Designing a minibinder against phosphoglycerate mutase

A histidine at the start of a helix stands out in this site on the 2,3-diphosphoglycerate-dependent phosphoglycerate mutase of Pseudomonadota. Its ring can both pack against nonpolar groups and form hydrogen bonds, and the site around it combines exposed backbone, small side chains and basic residues. All structures here are computed, and every verdict on binding comes from a prediction of the interface, not from a measurement.

The target sequence is: MPTRFCLIRHGETAWNAAGRLQGHVDIPLNDVGRAQAKAAARTLATLSFNAIYSSDLARALQTATDASPGLGLDIVATPALRERCLGAFQGLTHAEAQARYPSDYARFRAREPDHAPPGGESLHDFSARIEAAFTSAADQRRGETVLVVTHGGVLDVLRRLATGQGLQAKRDFPLLNAALNWIERRDGRWLLLSWGETAHLEAARDEVFDAMADRTDAS

The starting 91-residue minibinder is: QEEEESFEEALKKMGGNISPEQLANALAALLAIFDFSPEDWEALIQLAKALEAADPKDPRKIDPKQIKALDEFFKKNPEAQEELIDFLQDQ

Here is the predicted structure of the unmutated complex.
Amino acid sequence: MPTRFCLIRHGETAWNAAGRLQGHVDIPLNDVGRAQAKAAARTLATLSFNAIYSSDLARALQTATDASPGLGLDIVATPALRERCLGAFQGLTHAEAQARYPSDYARFRAREPDHAPPGGESLHDFSARIEAAFTSAADQRRGETVLVVTHGGVLDVLRRLATGQGLQAKRDFPLLNAALNWIERRDGRWLLLSWGETAHLEAARDEVFDAMADRTDAS
Amino acid sequence: QEEEESFEEALKKMGGNISPEQLANALAALLAIFDFSPEDWEALIQLAKALEAADPKDPRKIDPKQIKALDEFFKKNPEAQEELIDFLQDQ
């Protein structure tokens, strides 16, 4: 019996807005990120889930909390679903990381599997952690549909597992905050079902901008 | 016959989550890393400065003229467009 996963990258944070690398730094959602999570809740309420897992980092857990009201399920938070630890790059912009650690940054951009940012995880070790976590969850939840709130790097790994794309290949798929992405574990294989669903985000954005435009004299 | 995704189309796919500040920061990263001709470098610097000076009263909105200018820039620099989109999506 297959296990189906609905995967959500956490909502926007101030560091997403500022272009700063986050990794294991515990940056919470900004107001946009909270709105994104609530927009996802409307779609998720029309679906049936058996379990909710989340990264234990605040931005993921806040997204899970705001996206799952009325689902009637406890959120299982775990460090196994954390973003890749980026070590010394954490808090830096890409330009700052390149300037301070040019050799390490070049290898990071090249996606060299065995290279780690100073004090961080290699792409190989990170991907192994994520594959183990999701394989274990799939084995525990046979025949079930599971909501998972996590991070961009985690979605990148899972998309590659589901399509057979290697770790070092250039990314050719989106990693949008609060979009819905669907994969399945079936007969020992990962399968891609759907990726990058954003209808709920577009509707919420339009409503906010329409309301602000109607009240321009109050701003 | 093969379709080529414009910058404007790529930005729309991101759900309009990109503020002028985010875009300016991603352009600064691109300028630091990508090997541009001097002419393209100067053009992109001016576009990035314009975004940083944008009106903070609507931080979620990028001026359509700036989107058009970037779209024209990236038609001549499609590999740079790919790199910019990657920066906008990184943690």

Each variant is made from, and compared with, the parent, meaning the best design so far. All edits are in the binder.

The first variant carries A32L, in the binder's second helix, where Ala32 packs against target Ala95. The edit is predicted to be harmful, and the binder can no longer be placed reliably. A branched leucine may fit poorly against this helical surface.

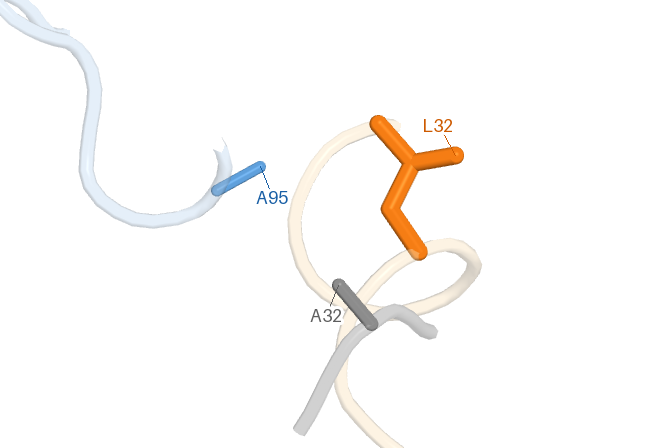
A32L is shown near target Ala95, with the old side chain gray, the new one orange and target residues blue. Each close-up shows one of several predicted models, with close polar atoms joined by dashes; the description keeps to bonds found in a majority of the models.

The next variant combines G16A, N25Q and R60Q. Loop residue Gly16 grazes target Arg205, Asn25 in the second helix packs on target Ala18 and hydrogen-bonds to its backbone, and loop residue Arg60 pairs with target Glu12 and lies against Phe209. The variant scores below the parent. Gln25 keeps the packing without the hydrogen bond, and Gln60 has no salt bridge; either loss could matter.

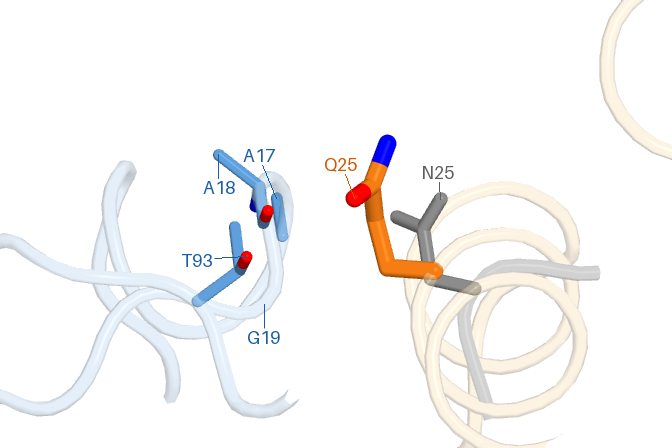
N25Q is shown with target Ala17, Ala18, Gly19 and Thr93.

D86T, Q89F and Q91G alter the binder's fifth helix and tail. Asp86 forms salt bridges with target Arg109 and Arg171, Gln89 hydrogen-bonds to target Arg9 and the Leu175 backbone while packing on Pro174, and Gln91 brushes the region around target Gln22. The combination is predicted to be strongly deleterious. No dependable complex emerges, plausibly because so much polar chemistry is removed at once.

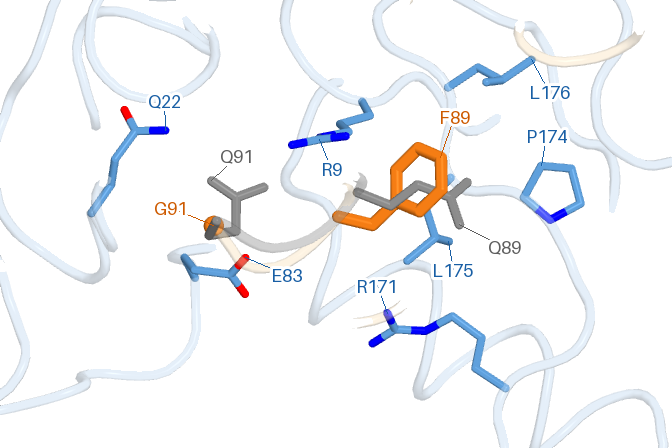
Q91G and Q89F are shown with target residues including Arg9, Gln22, Pro174 and Leu175.

D90P replaces a tail aspartate that packs and hydrogen-bonds with target His94 and pairs with Arg109 and Arg171. This variant scores below the parent, and its placement is uncertain. Proline lacks the charge and restricts the backbone, either of which could explain the result.

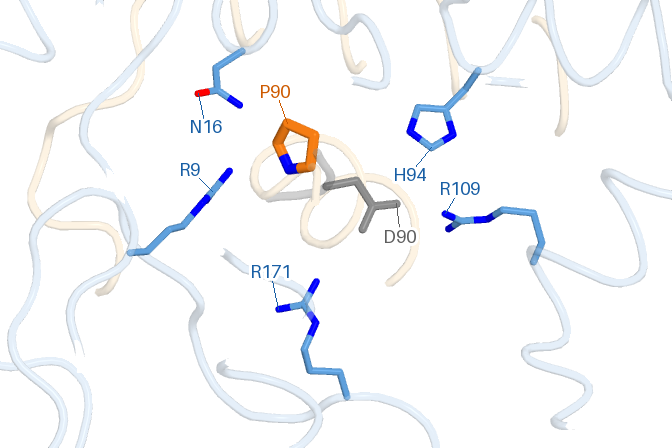
D90P is shown with target residues including His94, Arg109 and Arg171.

E21D shortens a second-helix glutamate that skims target Ala17, while R60M removes the arginine that meets target Glu12 and Phe209. The pair is predicted to be harmful, leaving no trustworthy binding geometry. Methionine cannot form the salt bridge, though the shorter acid may also contribute.

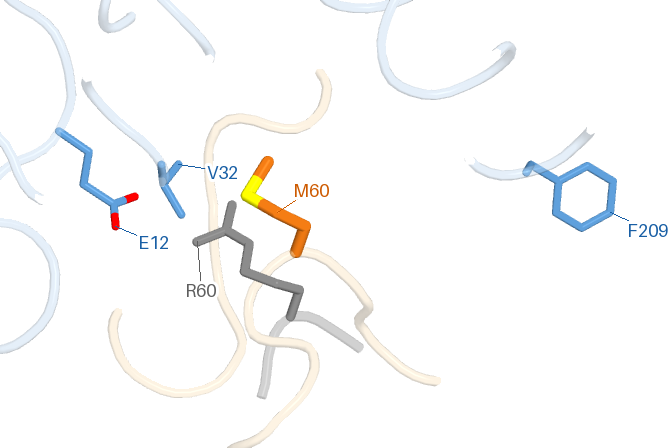
R60M is shown with target Glu12, Val32 and Phe209.

N17S and F87M come next. Loop residue Asn17 hydrogen-bonds to target Gln36, and Phe87 in the fifth helix rests on target His94 and Arg109. The variant scores above the parent and replaces it. Ser17 only grazes target Glu12, while Met87 packs on His94 and hydrogen-bonds to it through its own backbone. A flexible side chain may let the helix settle closer, but the edits are not tested separately.

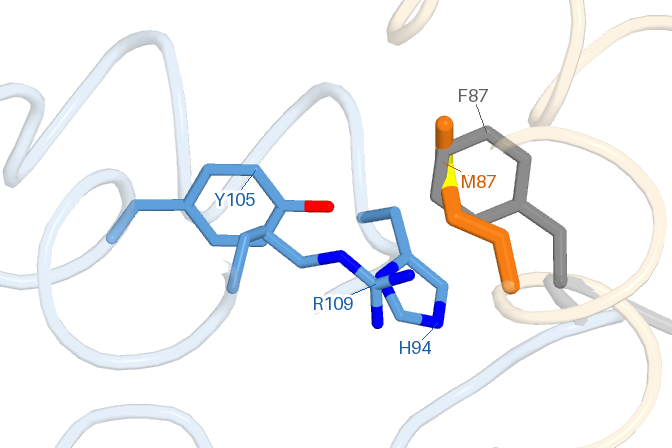
F87M is shown with target His94, Tyr105 and Arg109.

A29L enlarges a second-helix alanine lying against target His94 and Ala95. It comes with Q91E, whose glutamine packs on target Gly19 and makes a backbone hydrogen bond to Gln22. Together they are predicted to be deleterious. Leu29 keeps the same neighbors, and Glu91 gains salt bridges with target Arg9 and Arg59 but approaches target Glu83. Repulsion there, or crowding at position 29, may outweigh the gains.

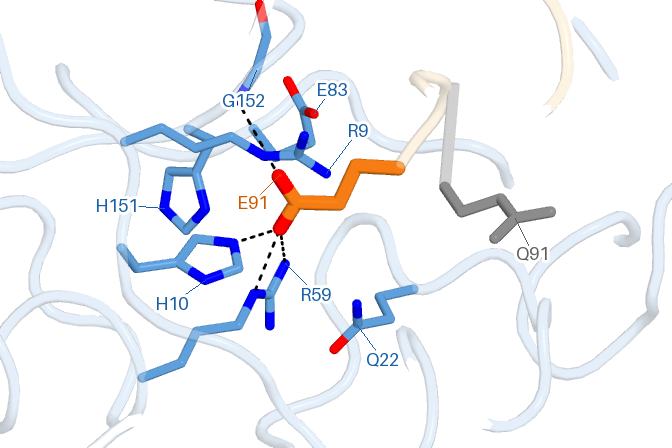
Q91E is shown with target residues including Arg9, His10, Arg59 and Glu83.

A32M is paired with D58G. Ala32 now touches target Gln98, and loop residue Asp58 has no lasting target contact. The pair is predicted to be beneficial and is carried forward. Met32 spreads across target Ala95, Gln98 and Ala99, where an unbranched chain may fit better than leucine did in an earlier parent. Gly58 could also help indirectly, since nearby binder residues Arg60 and Lys61 gain packing contacts.

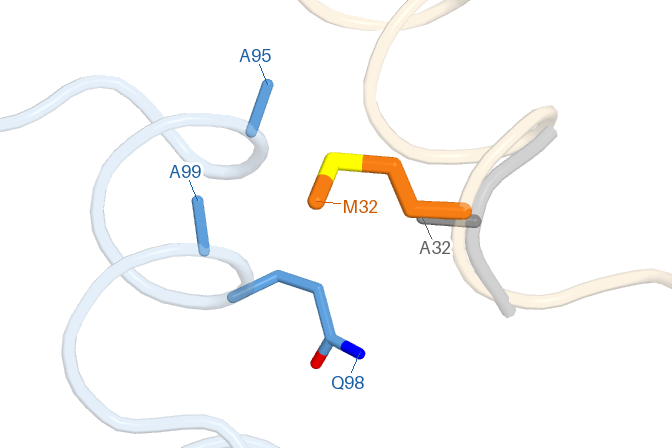
A32M is shown with target Ala95, Gln98 and Ala99.

A26N changes a second-helix alanine with no consistent target partner. The edit is predicted to be helpful, and this variant becomes the parent. Asn26 only brushes target Gly19 and His94, and some contacts elsewhere disappear, so the contacts do not explain the gain.

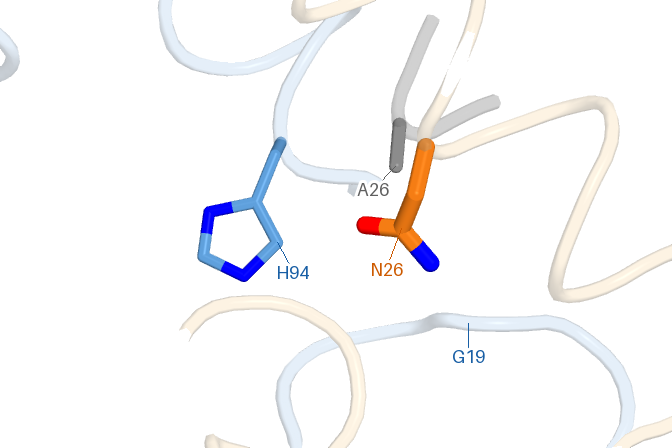
A26N is shown with target Gly19 and His94.

N25H and E83W introduce rings. Binder Asn25 hydrogen-bonds to the target's Ala18 backbone and packs on Thr93, while binder Glu83, in the fifth helix, pairs with target Arg109. The variant scores far below the parent, with no reliable docked position. Added bulk and the loss of an acid facing a basic patch are both plausible causes.

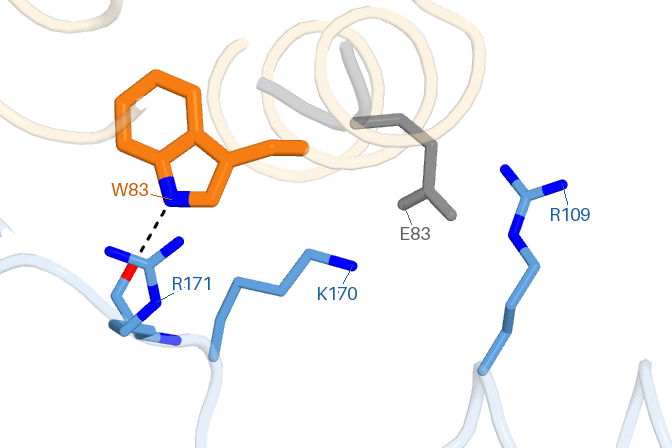
E83W is shown with target Arg109, Lys170 and Arg171.

K13M, Q22K and I33M are tried together. Lys13 in the first helix grazes target Leu176. In the second, Gln22 hydrogen-bonds to the backbone of target Asn16 and Ala17 and packs on Gly19, and Ile33 skims target Tyr105. The set is predicted to be very harmful. Met13 packs on target Pro174, Met33 on Gln98 and Tyr105, and Lys22 keeps the hydrogen bonds. Binder Ser19 stops packing on target Ala17, but the contacts offer little to explain so large a drop.

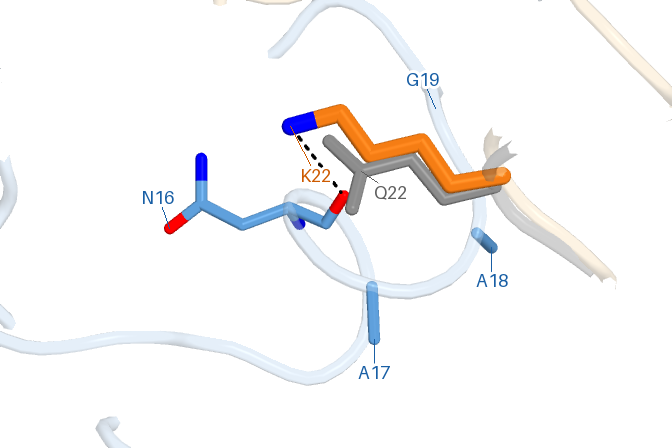
Q22K is shown with target Asn16, Ala17, Ala18 and Gly19.

Q22K is then made alone, replacing the same glutamine beside target Asn16, Ala17 and Gly19. It is predicted to be neutral, and the parent stays. Lys22 retains only the Gly19 packing, and Ser19 again loses its packing, so these lost contacts appear dispensable or compensated. Q22K alone does not account for the preceding drop.

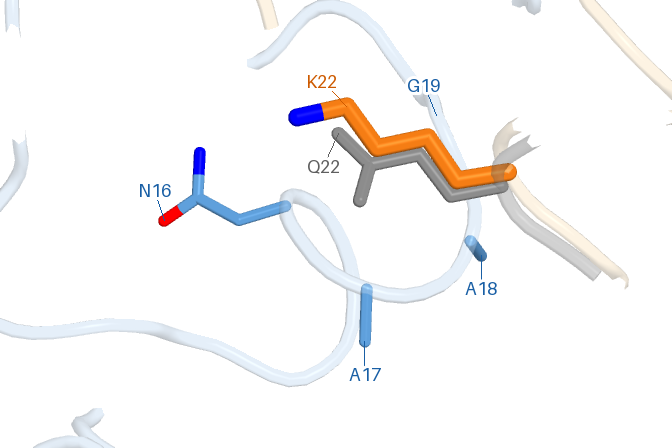
The lone Q22K edit is shown with target Asn16 through Gly19.

Q22K is next joined by M87I, which replaces the methionine resting on target His94. This variant scores far below the parent. Lys22 keeps the backbone bond to target Ala17, and Ile87 packs on His94 and Arg109. Since Q22K alone is predicted to be harmless, M87I is the likely cause, perhaps because branching next to the backbone suits this helix and its fit against His94 poorly.

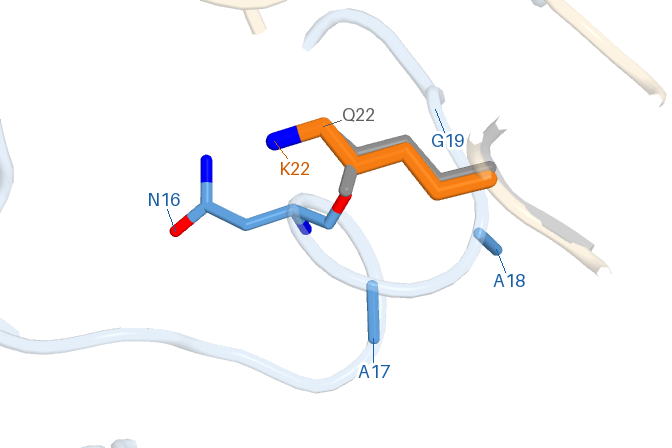
Q22K is shown beside target Asn16, Ala17, Ala18 and Gly19.

A29S and Q89L alter the alanine against target His94 and Ala95 and the glutamine that meets target Arg9, Pro174 and Leu175. The pair is predicted to be strongly deleterious. The binder shifts, with Ser29 hydrogen-bonding to the Ala95 backbone but leaving His94, and Leu89 merely packing on Leu175. Either edit may unseat it.

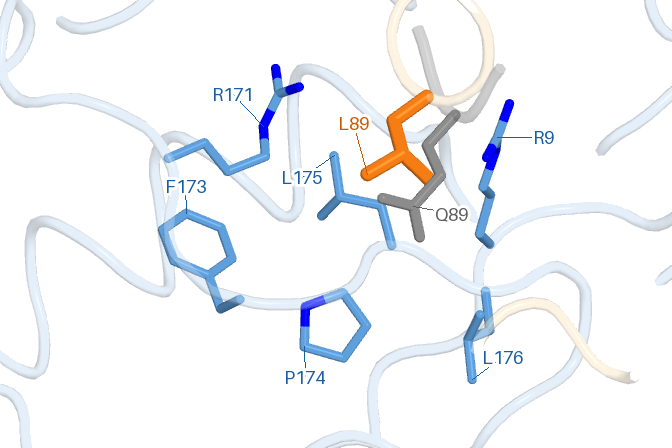
Q89L is shown with target residues including Arg9, Pro174 and Leu175.

S19T, I33M and A48K follow. Loop residue Ser19 packs on target Ala17 and hydrogen-bonds to its backbone, Ile33 skims target Tyr105, and Ala48 in the third helix has no stable target contact. The variant scores above the parent and succeeds it. Thr19 preserves the serine's contacts, Met33 packs on Tyr105, and Lys48 stays uninvolved. Binder Met32 and Asp90 gain backbone hydrogen bonds to target Gln98 and His94, respectively. Closer packing may be responsible, though no single edit can be credited.

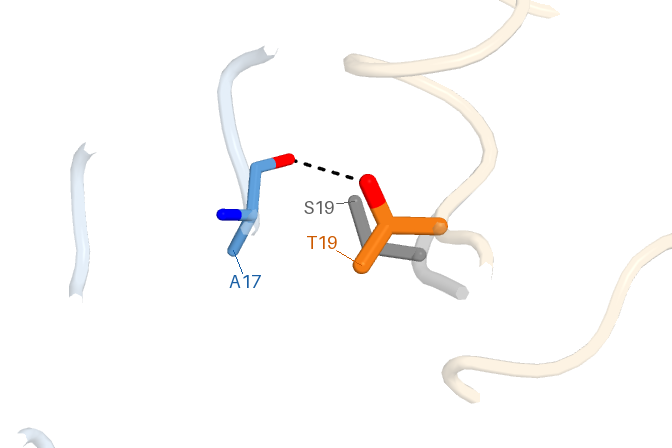
S19T is shown with target Ala17.

A29L is now made alone, at the alanine facing target His94 and Ala95. It is predicted to be very harmful. Leu29 reaches target Gln98 and Tyr105 as well, but Met32 loses its hydrogen bond to Gln98 and Met33 its packing on Tyr105. The larger side chain seems to displace its neighbors.

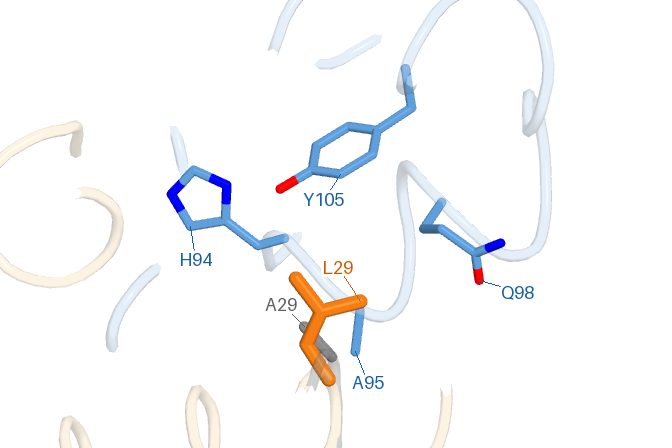
A29L is shown with target His94, Ala95, Gln98 and Tyr105.

The best design carries N17S, S19T, A26N, A32M, I33M, A48K, D58G and F87M. It scores far above the start, with a confidently predicted interface.

Its sequence is: QEEEESFEEALKKMGGSITPEQLANNLAALLMMFDFSPEDWEALIQLKKALEAADPKGPRKIDPKQIKALDEFFKKNPEAQEELIDMLQDQ

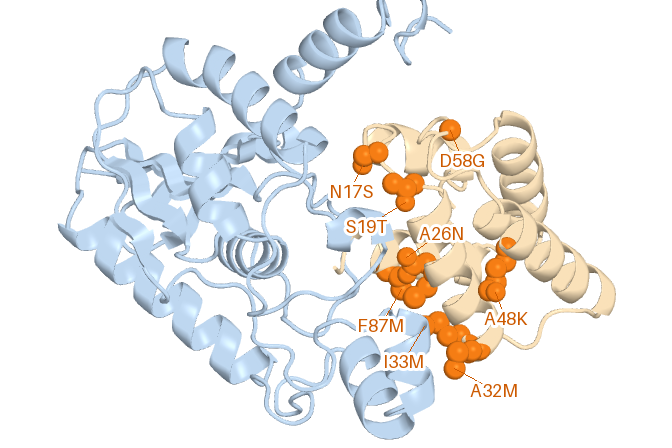
The final complex is shown with the target pale blue, the binder pale orange and side chains that differ from the start as orange spheres.

The predictions favor a binder that meets this target mainly with its second and fifth helices and its tail. Against the target's His94 helix and Tyr105, they favor a small alanine at binder position 29 and flexible methionines at 32, 33 and 87, although each methionine arrives alongside other edits. Facing target Arg109, Lys170 and Arg171, the design keeps acids at 82, 83, 86 and 90. Polar residues Thr19, Gln22, Asn25 and Gln89 engage exposed target backbone, with lysine tolerated at 22, and asparagine is favored at 26 for unclear reasons.

The substitutions to avoid, by these predictions, are leucine at 29 or 32, proline at 90 and probably isoleucine at 87. Replacing the acids at 83 or 86, or the amides at 25 or 89, also looks risky, though that evidence comes only from combined edits.